A binder for this PIN domain-containing protein faces a mixed surface. Nonpolar side chains on the target's helices lie among hydroxyls, carboxylates and exposed loop backbone. Covering the nonpolar groups is favorable, but any polar group stripped of water along the way needs a new partner.

The target sequence is MLSYYLDSSAILKIIFKEDESAALVKFITEPAITSSISRVEVLRTVQRIDPSRVQLAQSELAKINIVEPIPSILTIAENFSHEVTLRSLDAIHVATLIFLSTATGGLITYDKLMAKNAEQLGLRVLAPGTKN

The starting design, a 78-residue minibinder with three helices, is NSFLNYLRGKAKAELGGSASEKFIQALKMKFAKDLLAFLKGAKRETEANKDKYAPQVVKLKLTAIEGDIADLEAYIAQ

Structure prediction before any mutation:
């Protein structure tokens, strides 16, 4: 059984119960992994969209294994080639995934740009519940 | 270097702002040793599994890890 890395778009699917959420929840059989920057992204988004879900968001984040962007992770993010078109926070997500690569089943994201860049790097990317 | 600043910040956050320099340095050394052991394990696992990943991913990861290992070993040896 493998743990998956979730970016903030995937965590938000869990909190806001969208079309893909049931598939995502059933897909995750082990505690997931994310970056500590996801707390900032998720909680700020929840505060903006529906502040009544902040307690739920904190409860869901507490179930996820948090990885700090230690210097090795930041170095990976800094050294992406110019062909990697990620914004800075998204680069930290993908660098964290790279650092953890042997410990994860891949990246779960619903962000199309992150998915494209991760696939170009040869990383496994999933979006449970999406129609292809 | 930035790794030693990271470890100092982590030690100060755990001990609180009034902690003595002696305790900050002791916890910083503990974190450095723990992280070195972790990174050496991560290096070994990456090398053992490198055929499972694209060469560019392995290179990015190992370059970062090896640099950090060298910095930590120098710090611990002082």
């Amino acid at each position: 059984m493998l743990s998956y890395y979730l970016d903030s778009s995937a965590i938000l699917k869990i909190i806001f119960k969208e079309d893909e959420s049931a598939a995502l929840v059933k897909f995750i059989t082990e505690p997931a992994i994310t970056s500590s920057i996801s707390r900032v992204e998720v909680l700020r988004t929840v505060q903006r969209i529906d502040p009544s879900r902040v307690q739920l968001a904190q409860s869901e984040l507490a179930k996820i294994n948090i990885v700090e962007p230690i210097p090795s992770i930041l170095t990976i993010a800094e050294n992406f080639s110019h062909e990697v078109t990620l914004r800075s926070l998204d680069a930290i997500h993908v660098a964290t995934l790279i650092f953890l690569s042997t410990a994860t089943g891949g990246l779960i994201t619903y962000d199309k740009l992150m998915a494209k860049n991760a696939e170009q790097l040869g990383l496994r990317v999933l979006a449970p519940g999406t129609k292809n | 270097n930035s790794f030693l600043n990271y470890l100092r910040g982590k030690a100060k956050a755990e001990l609180g702002g009034s902690a003595s320099e002696k305790f900050i340095q002791a916890l910083k050394m503990k974190f450095a040793k723990d992280l070195l052991a972790f990174l050496k394990g991560a290096k070994r696992e990456t090398e053992a599994n490198k055929d499972k990943y694209a060469p560019q991913v392995v290179k990015l990861k190992l370059t970062a890890i090896e640099g950090d290992i060298a910095d930590l070993e120098a710090y611990i040896a002082q």

All structures and effects described here are computed predictions, not measurements.

At the start, binder helix 3 runs along the site, with V57 near target L121, K61 against target I98 and F99, and D68 at target S72. Helix 2 rests F38 and L39 on target F99, while helix 1 sets F3 and Y6 against target P71.

The first mutant, L39->N, is predicted to weaken binding. The binder's leucine helps cover the ring of target F99, a job for which a small polar amide is probably ill suited. The mutant cannot be placed reliably on the target, so its own contacts are unknown. L39 stays.

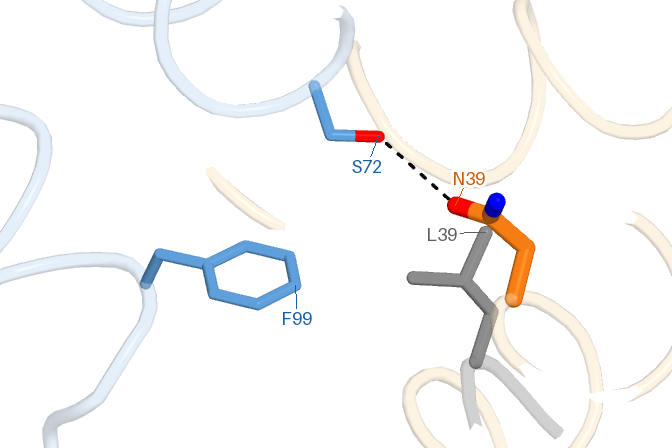
L39->N near target S72 and F99, with the old side chain gray, the new one orange and target residues blue. In every panel, a dashed line is a polar contact in that particular model; the discussion ignores those that don't recur across predictions.

With S2->R and A54->K together, predicted affinity rises. S2 has no stable partner, whereas arginine lies against target P71, hydrogen bonds to target T75 and forms a salt bridge with target E78. In the binder's loop, A54 only grazes target L121 and G122; lysine rests on both and hydrogen bonds to the backbone of target Q120. Either longer side chain could supply the gain, and both are carried forward in the best design so far.

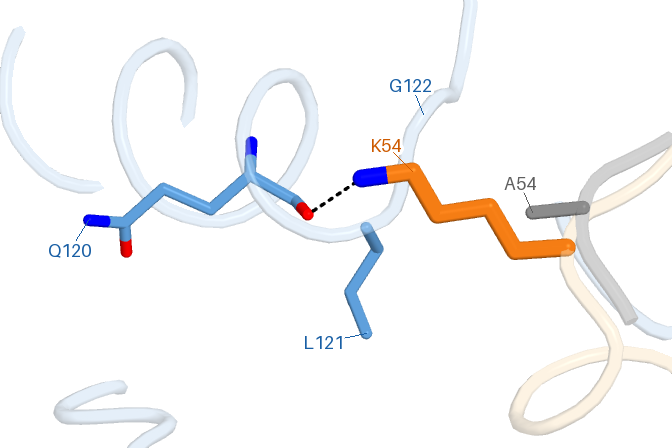
A54->K beside target Q120, L121 and G122.

Combining Y53->H with D68->T makes the modelled interaction weaker. Histidine still meets target S101 but loses the tyrosine's packing and backbone hydrogen bond at target T102. Threonine keeps a hydrogen bond to the side chain of target S72 but lacks the aspartate's bond to its backbone. The two costs cannot be separated, and neither change is kept.

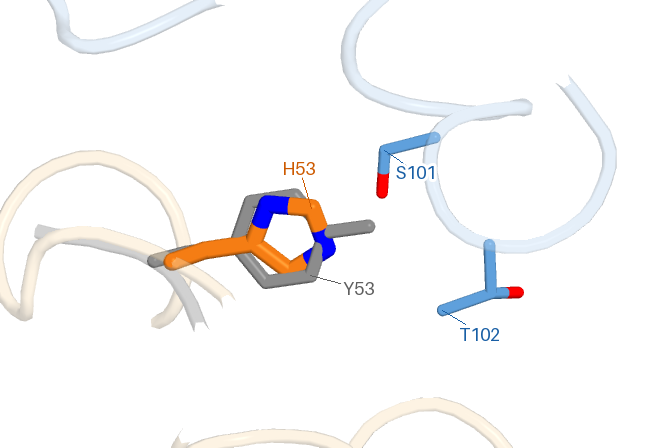
Y53->H beside target S101 and T102.

Q56->F comes out behind in the prediction. The binder's glutamine brushes target S81 and L121, and phenylalanine sits more fully against that leucine. Such a nonpolar pairing looks favorable, so the contacts do not explain the loss. Q56 remains.

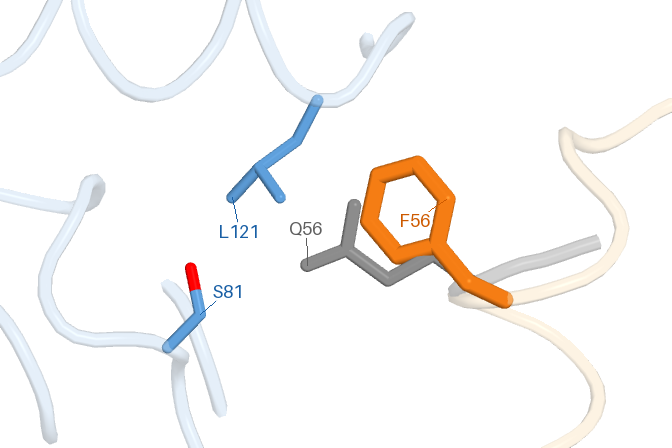
Q56->F with target S81 and L121.

The mutant with N1->Q and E45->D leaves predicted binding about the same. Neither amide at binder position 1 engages the target steadily, and the shorter carboxylate at 45 still hydrogen bonds to target T102. Both changes preserve the functional group, and neither is adopted.

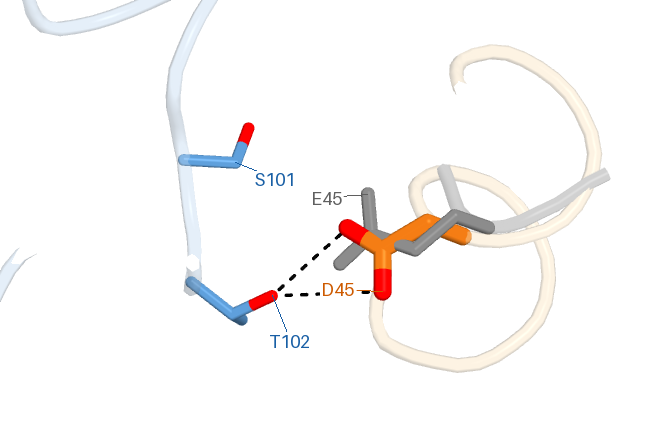
E45->D near target S101 and T102.

L35->H is predicted to strengthen binding greatly. Neither leucine nor histidine at this helix 2 position makes a lasting contact with the target, and the only difference elsewhere is that binder D68 loses its packing against target S72. An indirect effect on how the helices sit is possible, but the contacts give no explanation. H35 joins the best design so far.

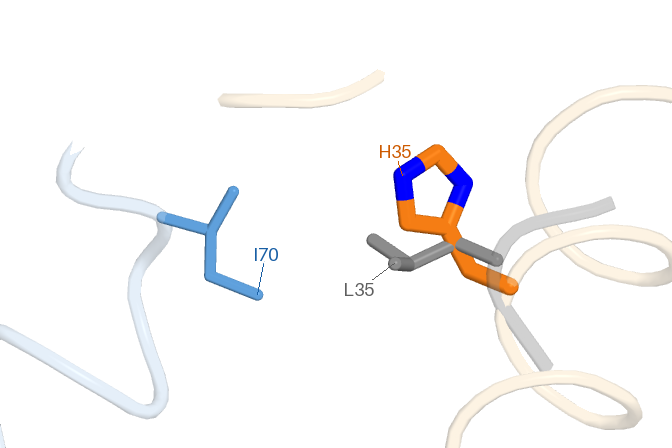
L35->H shown with target I70.

Predicted affinity falls sharply with L60->S. From binder helix 3, leucine lies across target N79 and F80, while serine reaches neither and only skims target I76. The likely cost is the loss of nonpolar cover for an aromatic ring. A new hydrogen bond from binder Y53 to the backbone of target S101 does not compensate, and L60 is retained.

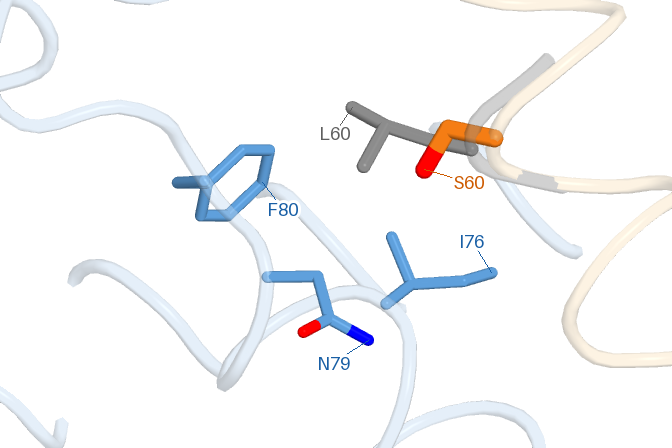
L60->S among target I76, N79 and F80.

V57->E makes the modelled interaction much weaker. Valine fits against target I98 and L121; glutamate keeps only the isoleucine contact. Nearby, binder K54 loses its hold on target Q120 and L121, and binder N49 leaves target T102. A charge among these hydrocarbon groups probably gives up water without finding a partner and unsettles the adjacent loop. Valine stays.

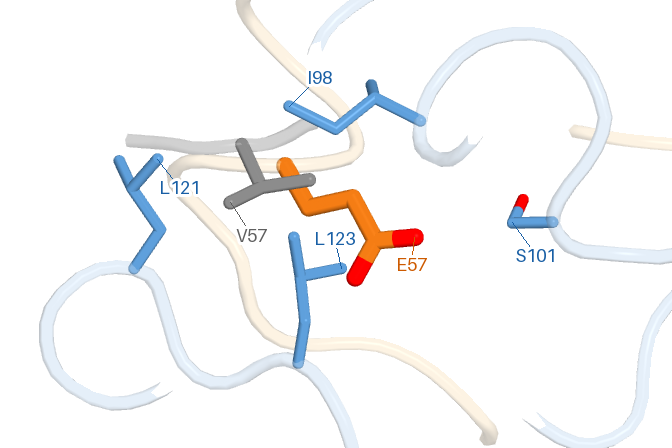
V57->E with target I98, S101, L121 and L123.

The pair Y6->M and K61->Q comes out far behind in the prediction. Methionine meets target P71 as tyrosine does. Lysine stretches along target I76, I98 and F99 and hydrogen bonds to target S101 and the F99 backbone. Glutamine keeps the serine bond, stays against target I98 and bonds to its backbone, but leaves target I76 and F99. That smaller footprint is a plausible cause, although the change at 6 may contribute. Both are dropped.

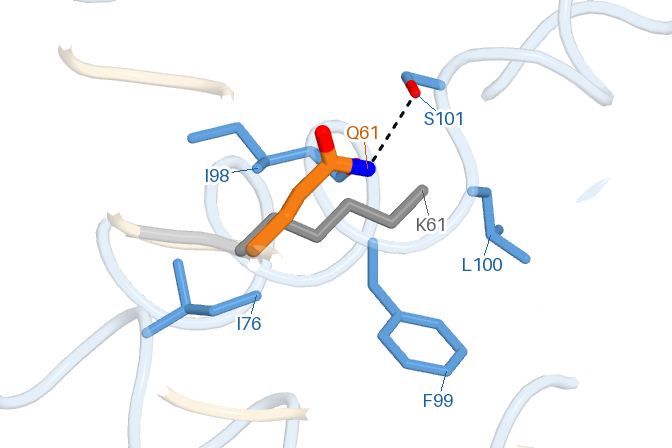
K61->Q with target I76, I98, F99 and S101.

D68->V is predicted to weaken binding. Aspartate hydrogen bonds to both the backbone and the side chain of target S72. The valine side chain can do neither and makes only glancing contact, which suggests that this end of binder helix 3 needs a polar group. D68 is kept.

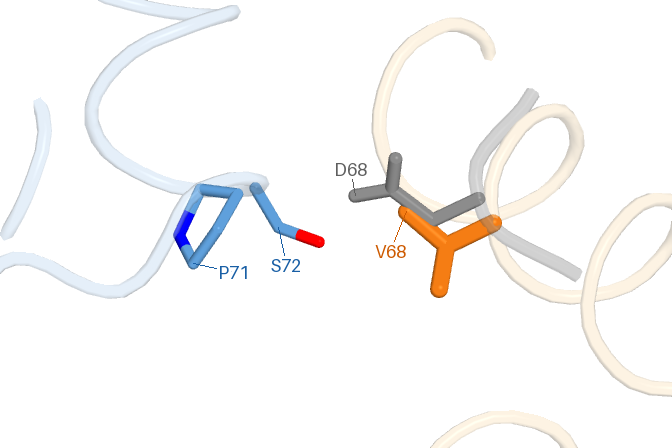
D68->V beside target P71 and S72.

When Q56->M is paired with K61->L, predicted affinity falls. Methionine, like glutamine, stays at the fringe of target S81 and L121. Leucine retains contact with target F99 but gives up target I76, I98 and the lysine's hydrogen bonds. Hydrocarbon alone seems an incomplete substitute for lysine, though this mutant does not isolate that change. The best design so far takes neither.

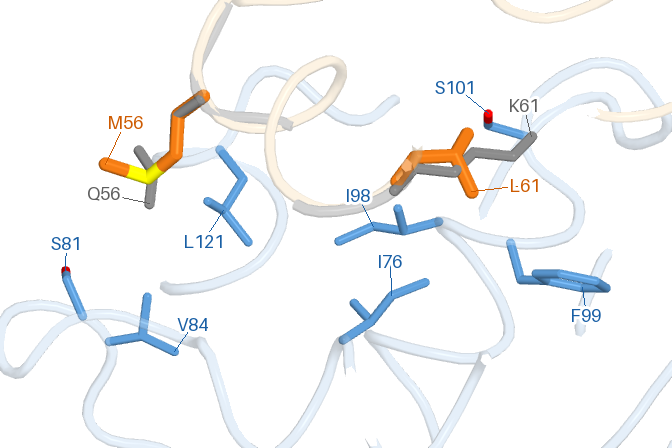
K61->L and Q56->M with target I76, S81, I98, F99, S101 and L121.

The modelled interaction gets far weaker with K61->Q and A64->M. The binder's alanine sits close against target S72 and T75, where methionine may be too bulky, and replacing lysine puts its packing and hydrogen bonds at risk. Both explanations are tentative, because the prediction yields no dependable arrangement for this complex. K61 and A64 remain.

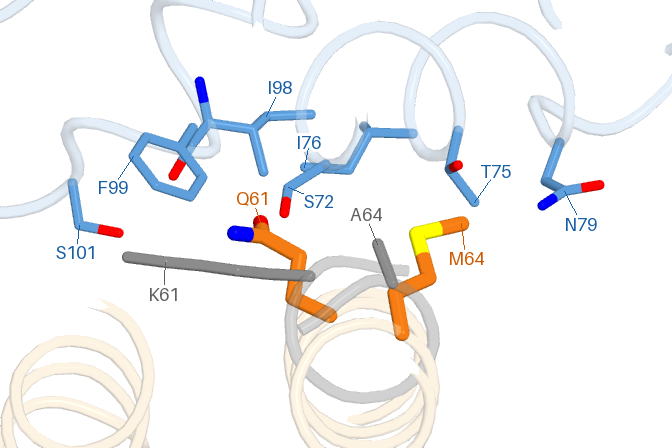
K61->Q and A64->M laid onto the earlier design's pose, near target S72, T75, I98, F99 and S101.

Q56->L makes little difference to predicted affinity. Leucine only grazes target L121, so it remains as peripheral as the glutamine it replaces. Taken with the phenylalanine mutant, this suggests that extra hydrophobic surface at binder position 56 earns nothing. The change is not carried forward.

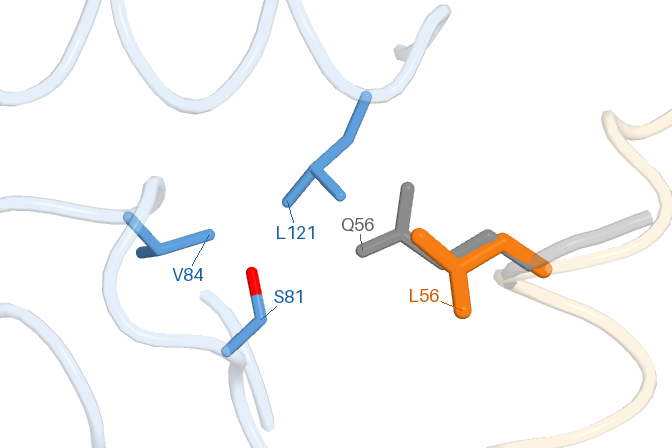
Q56->L near target S81, V84 and L121.

K52->Q comes out about level in the prediction. Both side chains, at the end of binder helix 2, have only marginal contact with target T102, so the positive charge appears to matter little here. Lysine is left in place.

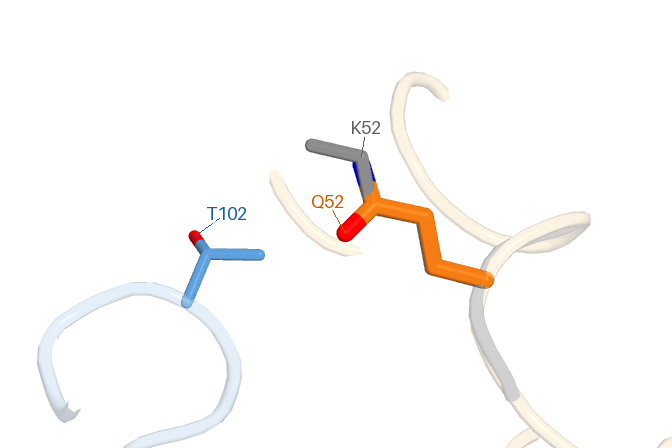
K52->Q beside target T102.

With D68->S, the modelled interaction is essentially unchanged. Serine loses the bond to the backbone of target S72 but keeps one to its hydroxyl. Set beside valine, it implies that a hydrogen bond to this side chain may suffice. Threonine also keeps that bond, which casts suspicion on Y53->H in the earlier pair without proving it responsible. The best design so far retains D68.

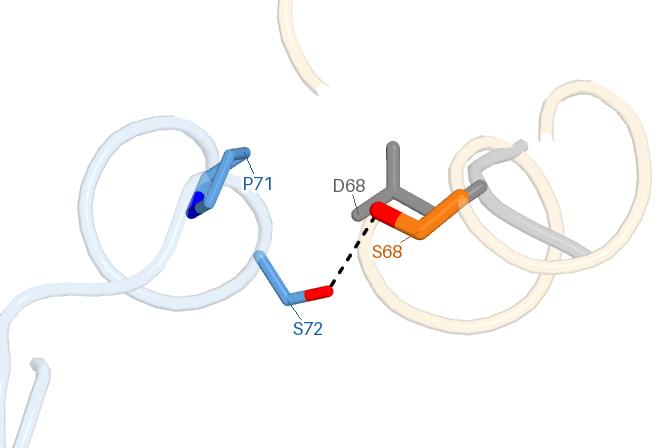
D68->S beside target P71 and S72.

Together, K54->D and Y75->F are predicted to weaken binding. Aspartate still touches target L121, but loses target G122 and the hydrogen bond to the backbone of target Q120. A carboxylate cannot donate to a backbone carbonyl as lysine can, which may explain the result. Binder position 75 has no steady target partner with either ring, though an indirect effect is possible. Both changes are discarded.

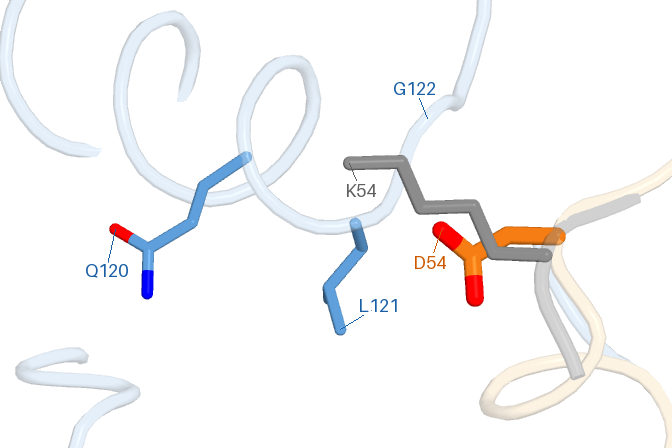
K54->D with target Q120, L121 and G122.

F3->V comes out ahead in the prediction. Phenylalanine and valine both rest against target P71, so binder helix 1 apparently needs no aromatic ring at this position. The smaller side chain may fit more easily, but the contacts show no difference that accounts for the gain. V3 becomes part of the best design so far.

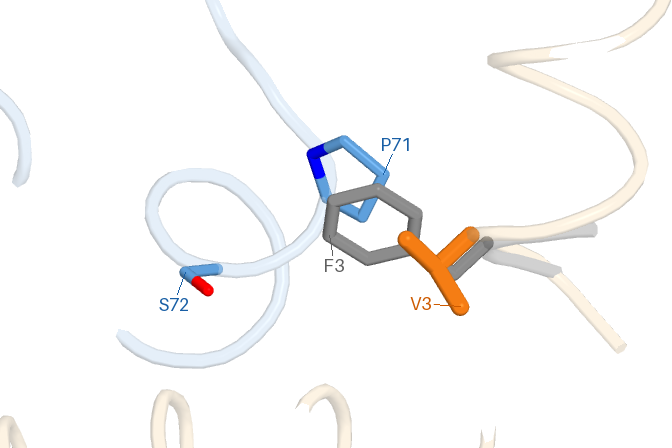
F3->V beside target P71 and S72.

E45->D, now made alone, leaves predicted affinity about where it is. This time the shorter side chain loses the hydrogen bond to target T102 and finds no other stable partner. Since aspartate fares alike with or without that bond, it probably contributes little. The binder keeps E45.

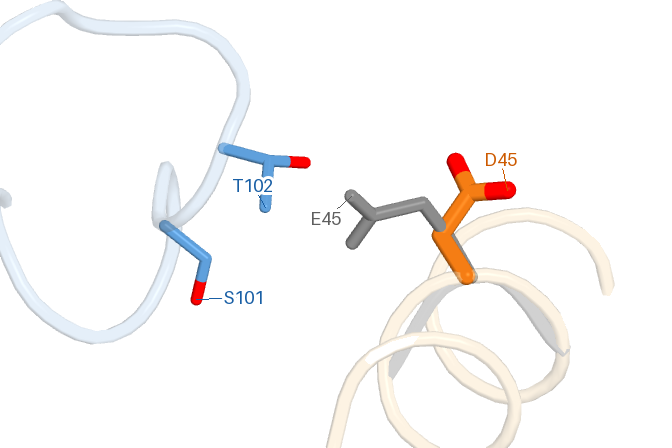
E45->D shown with target S101 and T102.

K54->R neither strengthens nor weakens the modelled interaction appreciably. Arginine reproduces the lysine's hydrogen bond to the backbone of target Q120 and its contact with target L121 and G122. Either long, positively charged donor seems to serve, and lysine stays.

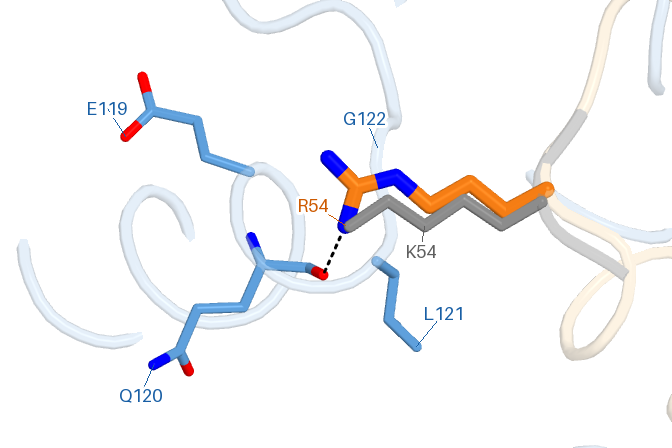
K54->R with target E119, Q120, L121 and G122.

The best design overall carries S2->R, F3->V, L35->H and A54->K, and is predicted to bind far more strongly than the start. Its sequence is NRVLNYLRGKAKAELGGSASEKFIQALKMKFAKDHLAFLKGAKRETEANKDKYKPQVVKLKLTAIEGDIADLEAYIAQ

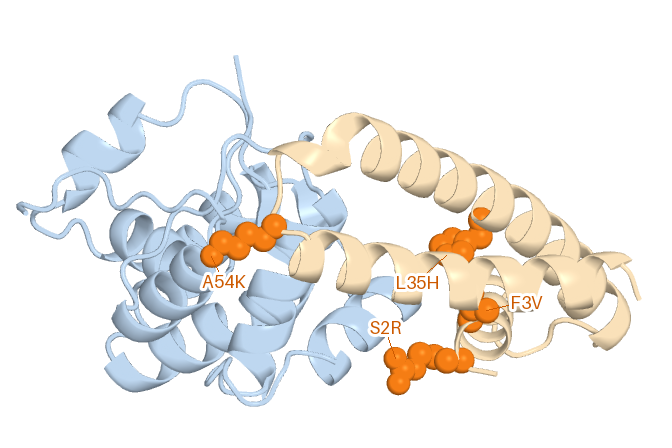
The final complex, with the target pale blue, the binder pale orange and the side chains that differ from the start as orange spheres.

For this target, the predictions favor a nonpolar center built from binder helices 2 and 3. V57 meets target I98 and L121, L60 covers target N79 and F80, and L39 joins F38 and I65 around target F99. Lysine appears well suited to position 61, where it offers both a hydrocarbon stem and a hydrogen-bonding tip, as does a small residue to 64, although both positions are varied only alongside other changes.

Around that center, the predictions favor polar groups that reach a partner: lysine or arginine at binder position 54 for the backbone of target Q120, and aspartate or serine at 68 for target S72. Binder R2 near target E78 and binder Y53 near target T102 have support only from paired changes. Valine is preferred to phenylalanine at 3, and histidine to leucine at 35, for reasons the contacts do not reveal, while 45 and 52 tolerate the modest changes tried. The changes to avoid are polar or charged replacements at 39, 57 and 60, a shorter side chain at 61, phenylalanine at 56, a side chain unable to hydrogen bond at 68, and probably an acid at 54.